# Designing a minibinder for a Bacillales oxidoreductase

A protein surface that mixes exposed strand backbone with nonpolar helix faces poses a double problem: a binder must satisfy hydrogen-bonding groups while covering the greasy side chains beside them. Here that surface belongs to an SDR family NAD(P)-dependent oxidoreductase from Bacillales.

Target sequence: VNIASVAGLVAGKGGAAYTATKHGVIGYTKHLSSEYARYGIKINAICPGTIETPLVKDVLAGIPKDLVPTRTFGQVEQVADLAVFLASDEAKFISGAAVPIDGGFTIQ

Starting 70-residue binder: MSLIEAIADLLADKGGSLIVDITDDKEFRKELSEAISEKGSFEVIEEDELPKNKGKNVVPFPDAEDFDLN

The two are predicted to dock like this:
């Protein structure tokens, strides 16, 4: 509630290496959550699916939405709402989580 | 020291919460941080904003190419 930070990391570029890099970031998140809990710091990861931004809007218009169970691309505001919740006191018992926000894509 | 460790260290002085975006999509993260700022007091920290005097050899999580080393 007081301060929340969003950090991005250099990730892999695709294929198996990209997948391994994502799992590595999630592992780091869980490890550091455990290590920094005594300082009262929560550390959680957000795993977005395809999110519509102004830069990619026209490209996404050509991509079939039927690959996502909800039949929609995500919006930045939806991810922002998740981030705010995870940083809030209402989520004080959530730390070390990797939370997909992808319309159900990863469960397929 | 990784990027995540450097940021967690910084937050230990201020208190707070760290949200890790697992993507390598800087445009998305820019839009995300703007949306989050409209909802409250938030500080967005990129890799190049890390304290220089705390760790000159901060190593970000490797690129996919680096991970393929045998």
């Amino acid at each position: 509630v007081n301060i929340a930070s969003v950090a991005g990391l250099v990730a892999g570029k695709g294929g198996a290496a990209y997948t391994a890099t994502k799992h590595g970031v999630i592992g780091y998140t869980k490890h550091l959550s455990s290590e920094y809990a005594r300082y009262g710091i929560k550390i959680n990861a957000i795993c977005p699916g395809t999110i519509e931004t102004p830069l990619v809007k026209d490209v996404l218009a050509g991509i079939p939405k039927d690959l996502v169970p909800t039949r929609t691309f995500g919006q930045v505001e939806q991810v922002a709402d998740l981030a705010v919740f995870l940083a809030s006191d209402e989520a004080k018992f959530i730390s070390g989580a990797a939370v997909p926000i992808d319309g159900g894509f990863t469960i397929q | 020291m990784s990027l995540i460790e450097a940021i967690a260290d910084l937050l230990a002085d201020k208190g707070g919460s760290l949200i890790v975006d697992i993507t390598d999509d800087k445009e998305f993260r820019k839009e995300l941080s703007e949306a989050i700022s409209e909802k409250g007091s938030f500080e967005v920290i990129e890799e190049d904003e890390l304290p220089k005097n705390k760790g000159k050899n901060v190593v970000p999580f490797p690129d996919a190419e680096d991970f393929d080393l045998n």

All structures are computed, and each effect comes from comparing predicted interfaces, with nothing measured. Each mutant is built on the best design so far, called the parent. Replaced residues are the binder's, and the residues they contact are the target's.

## The strands and helix 1

What do Gly16Tyr and Glu43Thr do, when the loop glycine grazes target Ile3 and the glutamate pairs its backbone with Ala4? The modelled interface deteriorates, and the binder has no reliable placement. The loop may need glycine's flexibility, though neither replacement is tested alone.

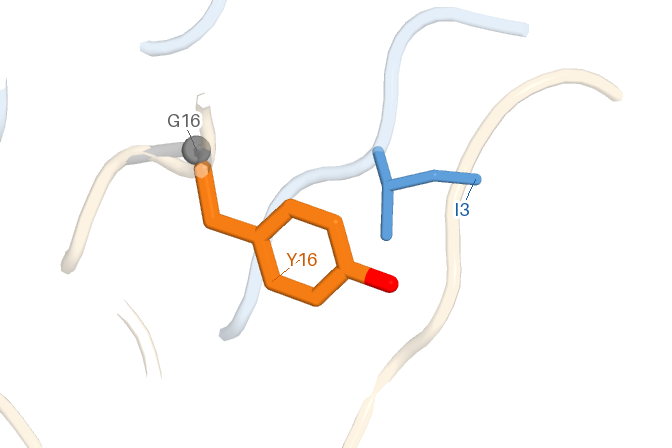
Gly16Tyr near target Ile3, with the old residue gray, the new one orange and the target blue. Here and below, any dashes link polar atoms that lie close in one sampled model; some don't hold up in repeat predictions, and the text doesn't count them.

Ile4 rests on target Leu9, Tyr28 and Leu32, Phe42 meets Val84, and Ile45 brushes Ser5. How do Ile4Phe, Phe42Tyr and Ile45Val fare? Predicted binding is about unchanged, so the parent stays. Phe4 trades Leu9 for Ala7, Tyr42 adds Asn2, and the Val45 backbone bonds to Ser5, apparently without net benefit.

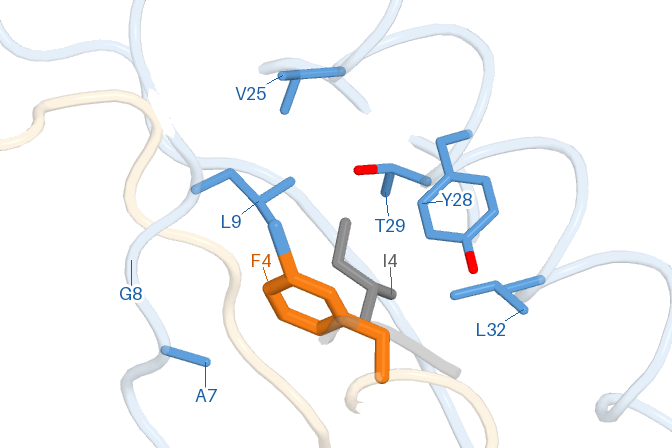
Ile4Phe among target Ala7, Leu9, Tyr28 and Leu32.

Leu11 touches target Ile41, Ser17 pairs with Ile3 and Ser5 beside Lys42, and Ser41 skims Asn2. What follows from Leu11Tyr, Ser17Tyr and Ser41Ala? This mutant comes out behind in the prediction, its position uncertain. Two new aromatic rings may crowd the interface.

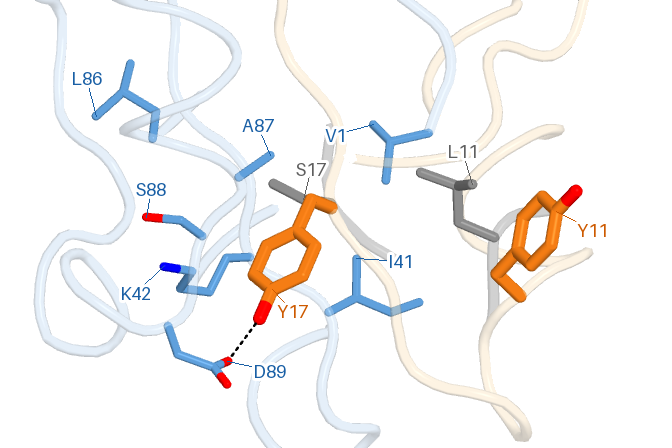
Ser17Tyr and Leu11Tyr near target Ile41, Lys42 and Ala87.

What about Ser17Asp with Asp21Val, where the serine leans on target Lys42 and Ala87 and the aspartate pairs with Ala7? The mutant is predicted to bind more tightly and becomes the parent. Asp17 forms a salt bridge with Lys42 and bonds to its backbone, while Val21 contacts Val6, Ile46 and Pro48. Charge pairing, nonpolar burial or both could account for the gain.

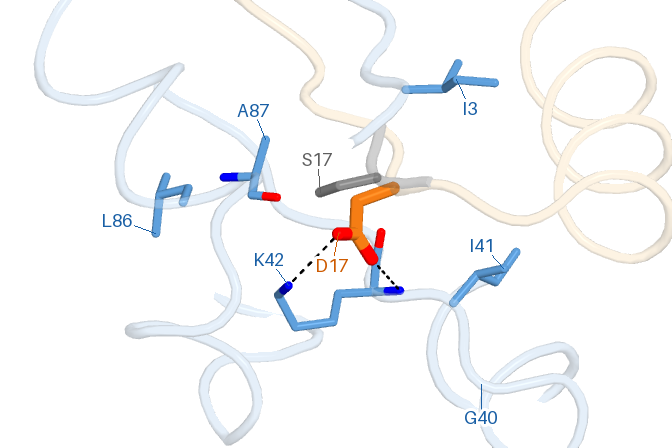
Ser17Asp beside target Ile3, Lys42 and Ala87.

Val20 and Ile22 both hydrogen-bond to the target strand, the first touching Ala45 and the second Lys22 and Val25. How does the site respond to Val20Ile and Ile22Leu? The result is a poorer predicted binder. Ile20 keeps the same partners and Leu22 exchanges Lys22 for Val10 and Cys47, while helix 1 loses hydrogen bonds to Tyr28 and Tyr36. Altered shapes here may disturb the fit farther away.

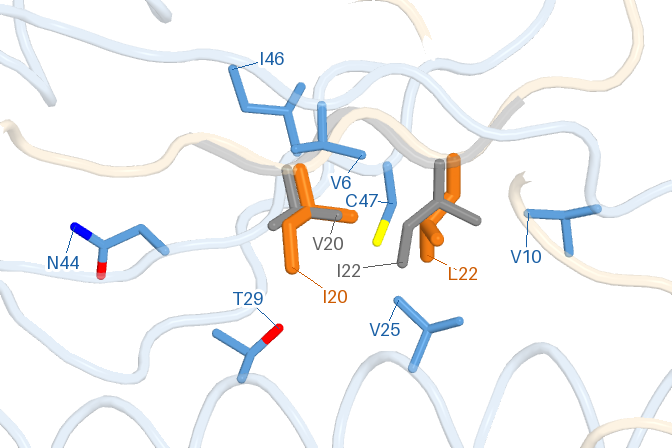
Val20Ile and Ile22Leu near target Val25, Ile46 and Cys47.

## The helices and neighboring loops

Phe28 nestles among target Pro48, Ile51, Thr53, Val76 and Val79, whereas Thr23 and Glu47 only graze the region around Val10. What happens with Thr23Ser, Phe28His and Glu47Leu? The combination is predicted to impair binding, and no dependable arrangement emerges. A polar histidine in that largely nonpolar pocket is a plausible cause.

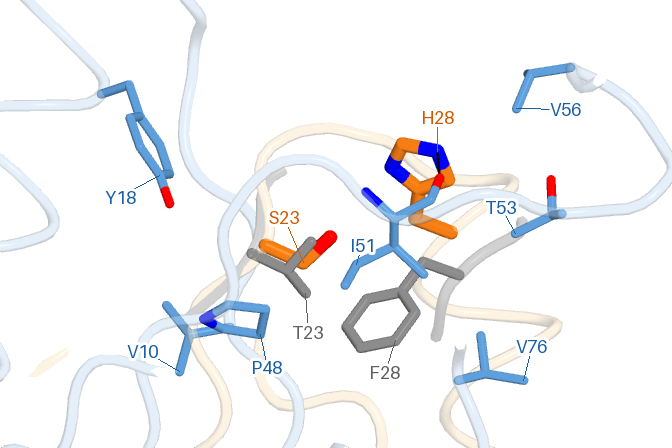
Phe28His and Thr23Ser with target Val10, Pro48, Ile51 and Val76.

Asp9 hydrogen-bonds to target Tyr36, and Glu31 lies against Thr53, Pro54 and Val76. Where do Asp9Lys and Glu31Leu leave the design? It comes out level in the prediction, and neither replacement is kept. Lys9 touches Tyr36 without the hydrogen bond, and Leu31 retains Thr53 and Val76. Both changes may be neutral, or they may cancel.

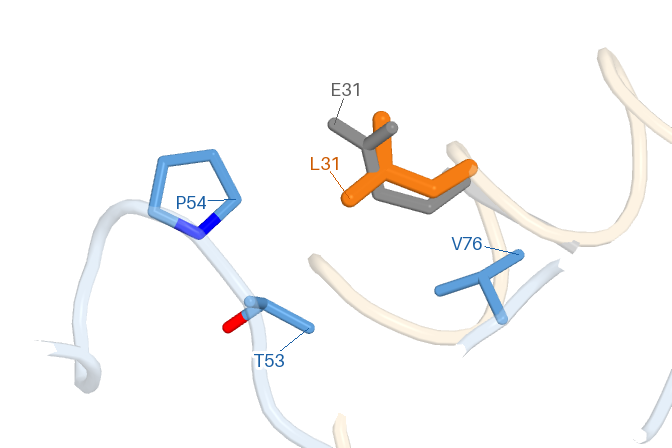
Glu31Leu beside target Thr53, Pro54 and Val76.

What is the effect of Ala8Tyr and Asp24Ile, whose original residues meet target Tyr36 and Tyr18, respectively? The mutant is predicted to bind more weakly and cannot be placed with confidence. Tyrosine may be too large for the space that alanine occupies.

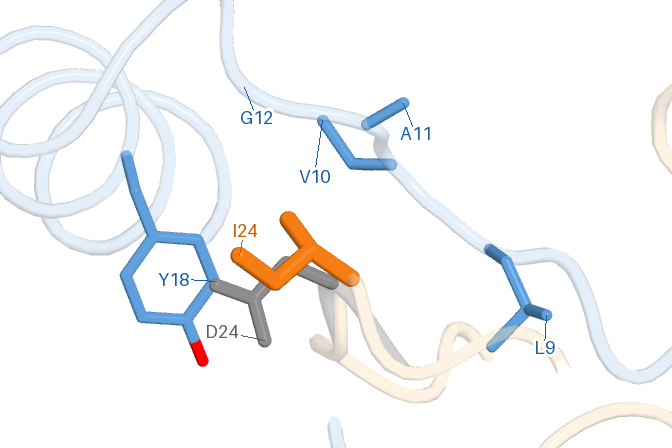
Asp24Ile near target Val10 and Tyr18.

How do Gly15Glu and Glu46Met compare with the parent, where these loop residues just reach target Ile3 and Gly8? The modelled interface deteriorates. Neither new side chain engages much, but the binder shifts, and helix 1 gains packing while losing hydrogen bonds to Tyr28 and Tyr36. Removing glycine perhaps reshapes the loop after that helix.

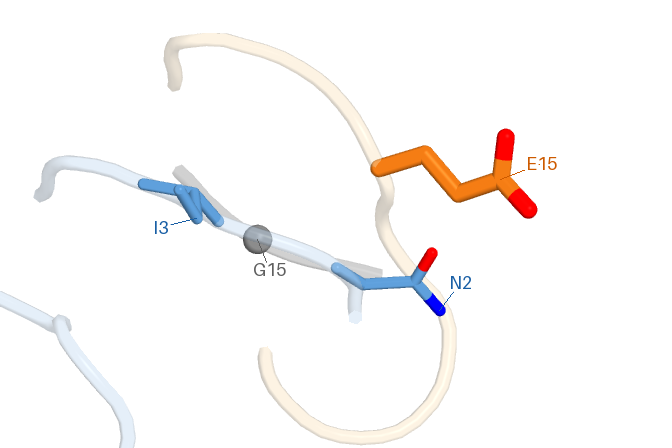
Gly15Glu near target Asn2 and Ile3, with the old binder overlaid on the new pose.

Ala12 contacts target Tyr36 and Tyr39, Glu31 meets Thr53, Pro54 and Val76, and Ile36 touches Val6 and Ala80. What comes of Ala12Val, Glu31Leu and Ile36Leu? This is a better predicted binder, and all three carry forward. Val12 keeps both tyrosines, Leu31 covers Thr53 and Val76, and Leu36 holds Ala80. Helix 1 gains packing on Ile3 as strand 1's backbone pairing rearranges, so the benefit may lie in the overall fit.

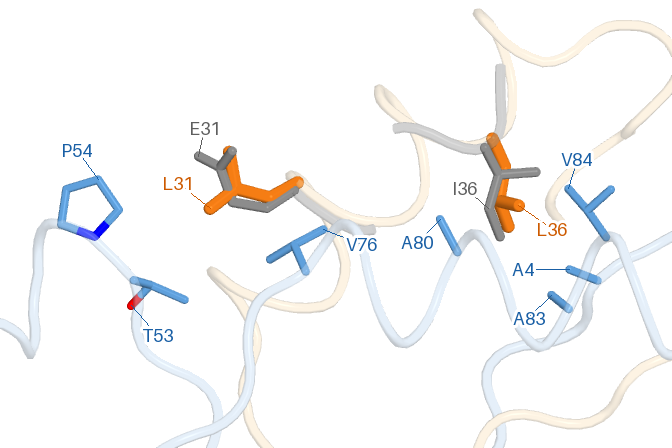
Glu31Leu and Ile36Leu facing target Thr53, Val76 and Ala80.

## Strand 1 and its flanking helices

Ile22 sits against target Lys22 and Val25, while Gly16 and Val44 make only glancing contact. How do Gly16Val, Ile22Leu and Val44Ile perform? They come out behind in the prediction. Val16 reaches Ser5 and Leu22 adds Tyr18, Ile26 and Cys47, but helix 1 loses contacts with Ile3 and Ile41. Those losses may outweigh the local gains.

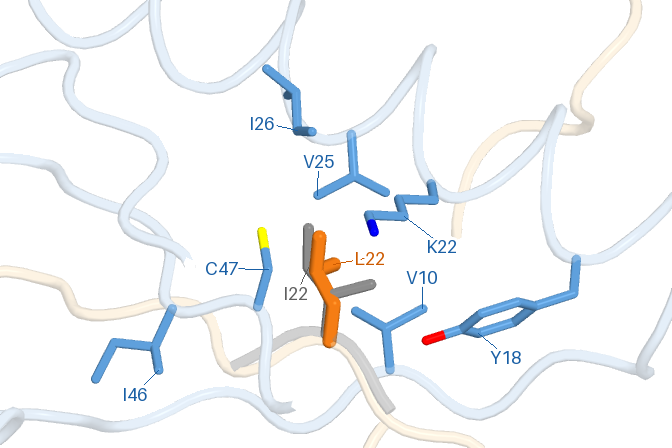
Ile22Leu among target Tyr18, Lys22, Val25, Ile26 and Cys47.

What if Ile4Met, Ala8Met and Leu36Asn replace the residues touching target Leu32, Tyr36 and Ala80, respectively? The modelled interface deteriorates sharply, leaving no trustworthy pose. Extra bulk at position 8 and a polar amide against Ala80 are both possible causes.

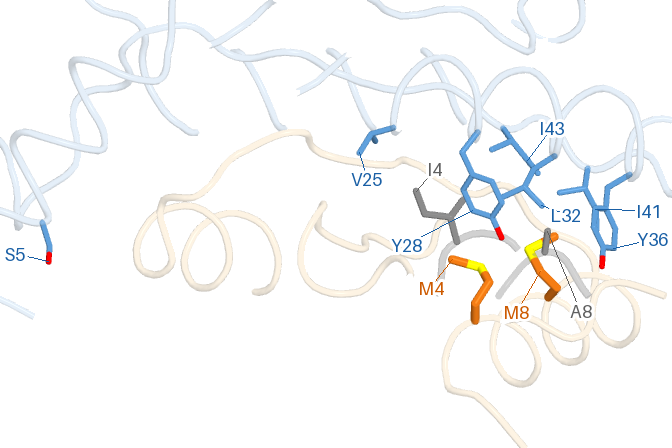
Ile4Met and Ala8Met near target Tyr28, Leu32 and Tyr36.

Ser2 hydrogen-bonds to target Tyr28, Ile19 fits against Ile46, Ala83 and Leu86, and Glu46 skims Val6. What do Ser2Glu, Ile19Gln and Glu46Thr produce? The mutant is a far poorer predicted binder, with no settled placement. Glutamine probably pays a price for burying its amide among nonpolar side chains, although its effect is not isolated.

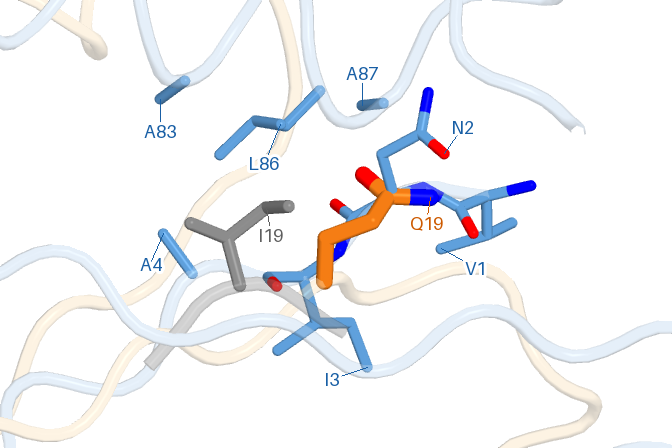
Ile19Gln near target Ala83 and Leu86, with the mutant overlaid on the parent's pose.

Gly16 has little contact, whereas Leu18 touches target Ile3 and Ile43 and pairs with Lys42 and Asn44. How do Gly16Ala and Leu18Thr affect the design? They are predicted to impair binding. The binder moves, Ala16 meets Ile3, and Thr18 merely brushes Ser5, its strand pairing gone. Leucine's larger nonpolar side chain may help hold the strand in place.

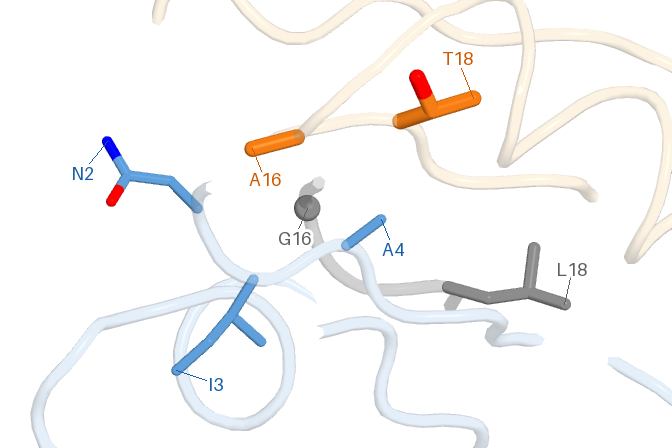
Leu18Thr and Gly16Ala near target Asn2, Ile3 and Ala4, with the old binder overlaid on the new pose.

With Asp9 bonded to target Tyr36 and Val12 touching Tyr36 and Tyr39, what do Asp9Lys and Val12Ala do? The modelled interface improves, making this mutant the parent. Lys9 lies against Tyr36, the restored Ala12 keeps Tyr39, and a shift brings binder Asn57 onto Ala87. The contacts do not clearly explain the gain, and since Asp9Lys also appears in an earlier neutral pair, context may matter.

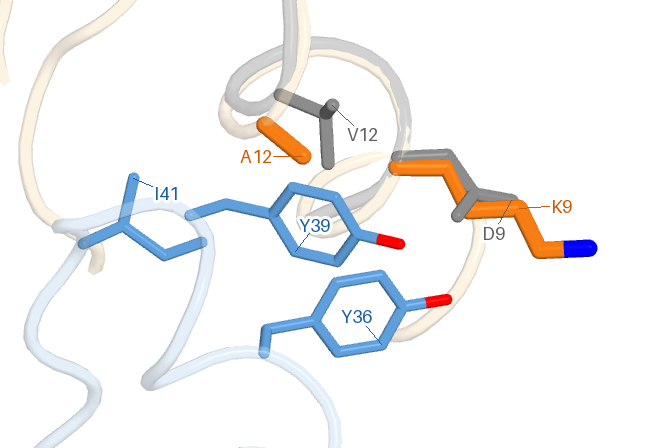
Asp9Lys and Val12Ala beside target Tyr36, Tyr39 and Ile41.

In this parent, Val20 still touches target Ala45, and Ile22 still meets Lys22 and Val25. How do Val20Ile and Ile22Leu fare here? The mutant is predicted to bind much more weakly. In a shifted pose, Ile20 pairs with Gly8 and Leu22 only skirts Leu9 through Gly12. Losing their backbone bonds to Asn44 and Ile46 is the likely cost.

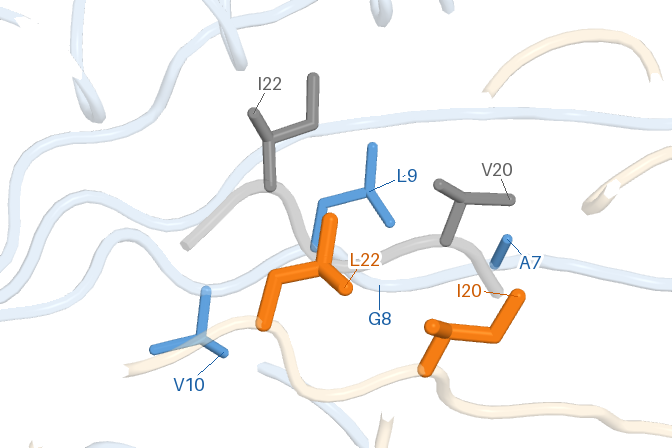
Val20Ile and Ile22Leu near target Ala7 through Val10, with the old binder overlaid on the new pose.

What happens when Ile22Leu, at that same site by target Lys22 and Val25, accompanies Asp63Thr and Asp68Ser, which replace loop residues with little or no contact? The mutant comes out far behind in the prediction. Leu22 exchanges Lys22 for Ile26 and Cys47, neither loop residue engages, and the shifted binder loses contacts with Ala83 and Ala87. Leucine's different branching may unsettle the fit, though removing two charges could also contribute.

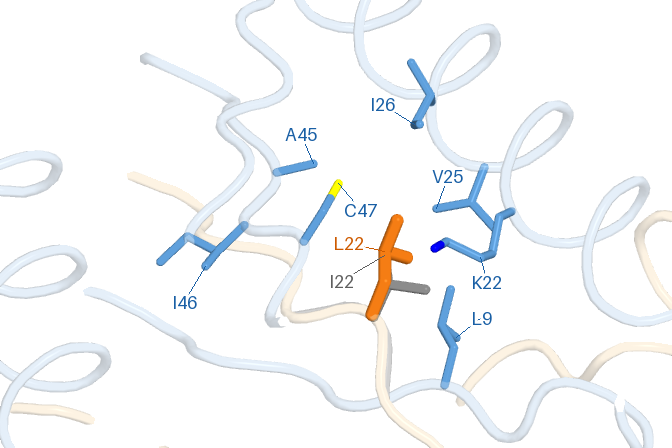
Ile22Leu among target Lys22, Val25, Ile26 and Cys47.

## The whole interface

The best design carries Asp9Lys, Ser17Asp, Asp21Val, Glu31Leu and Ile36Leu. It is a far better predicted binder than the start, although confidence in its modelled interface is only moderate.

Final sequence: MSLIEAIAKLLADKGGDLIVVITDDKEFRKLLSEALSEKGSFEVIEEDELPKNKGKNVVPFPDAEDFDLN

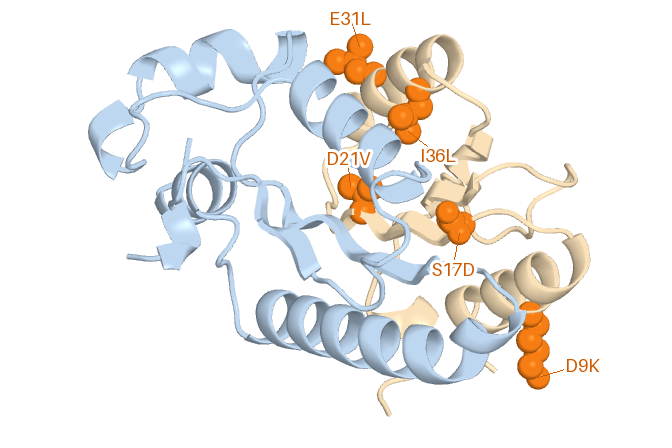
The final complex, with the target pale blue, the binder pale orange and side chains that differ from the start as orange spheres.

The predictions favor a central binder strand whose Leu18, Val20 and Ile22 pair with the backbone of target Lys42, Asn44 and Ile46. They favor nonpolar side chains from position 18 through 22, preceded by an aspartate at 17 facing target Lys42. Helix 2 covers the target's nonpolar surface around Val76 and Ala80 with Phe28 and leucines at 31, 32 and 36, while its Lys39 forms salt bridges with target Glu77 and Asp81. Helix 1 sets small alanines at 8 and 12 against target Tyr36 and Tyr39.

Because every mutant combines replacements, the cautions are inferences. The predictions disfavor polar residues at binder positions 18, 19, 28 and 36, bulk at 8, and the loss of glycine at 15 or 16. Shape appears to matter as well as polarity, since every mutant with leucine in place of binder Ile22 is a poorer predicted binder.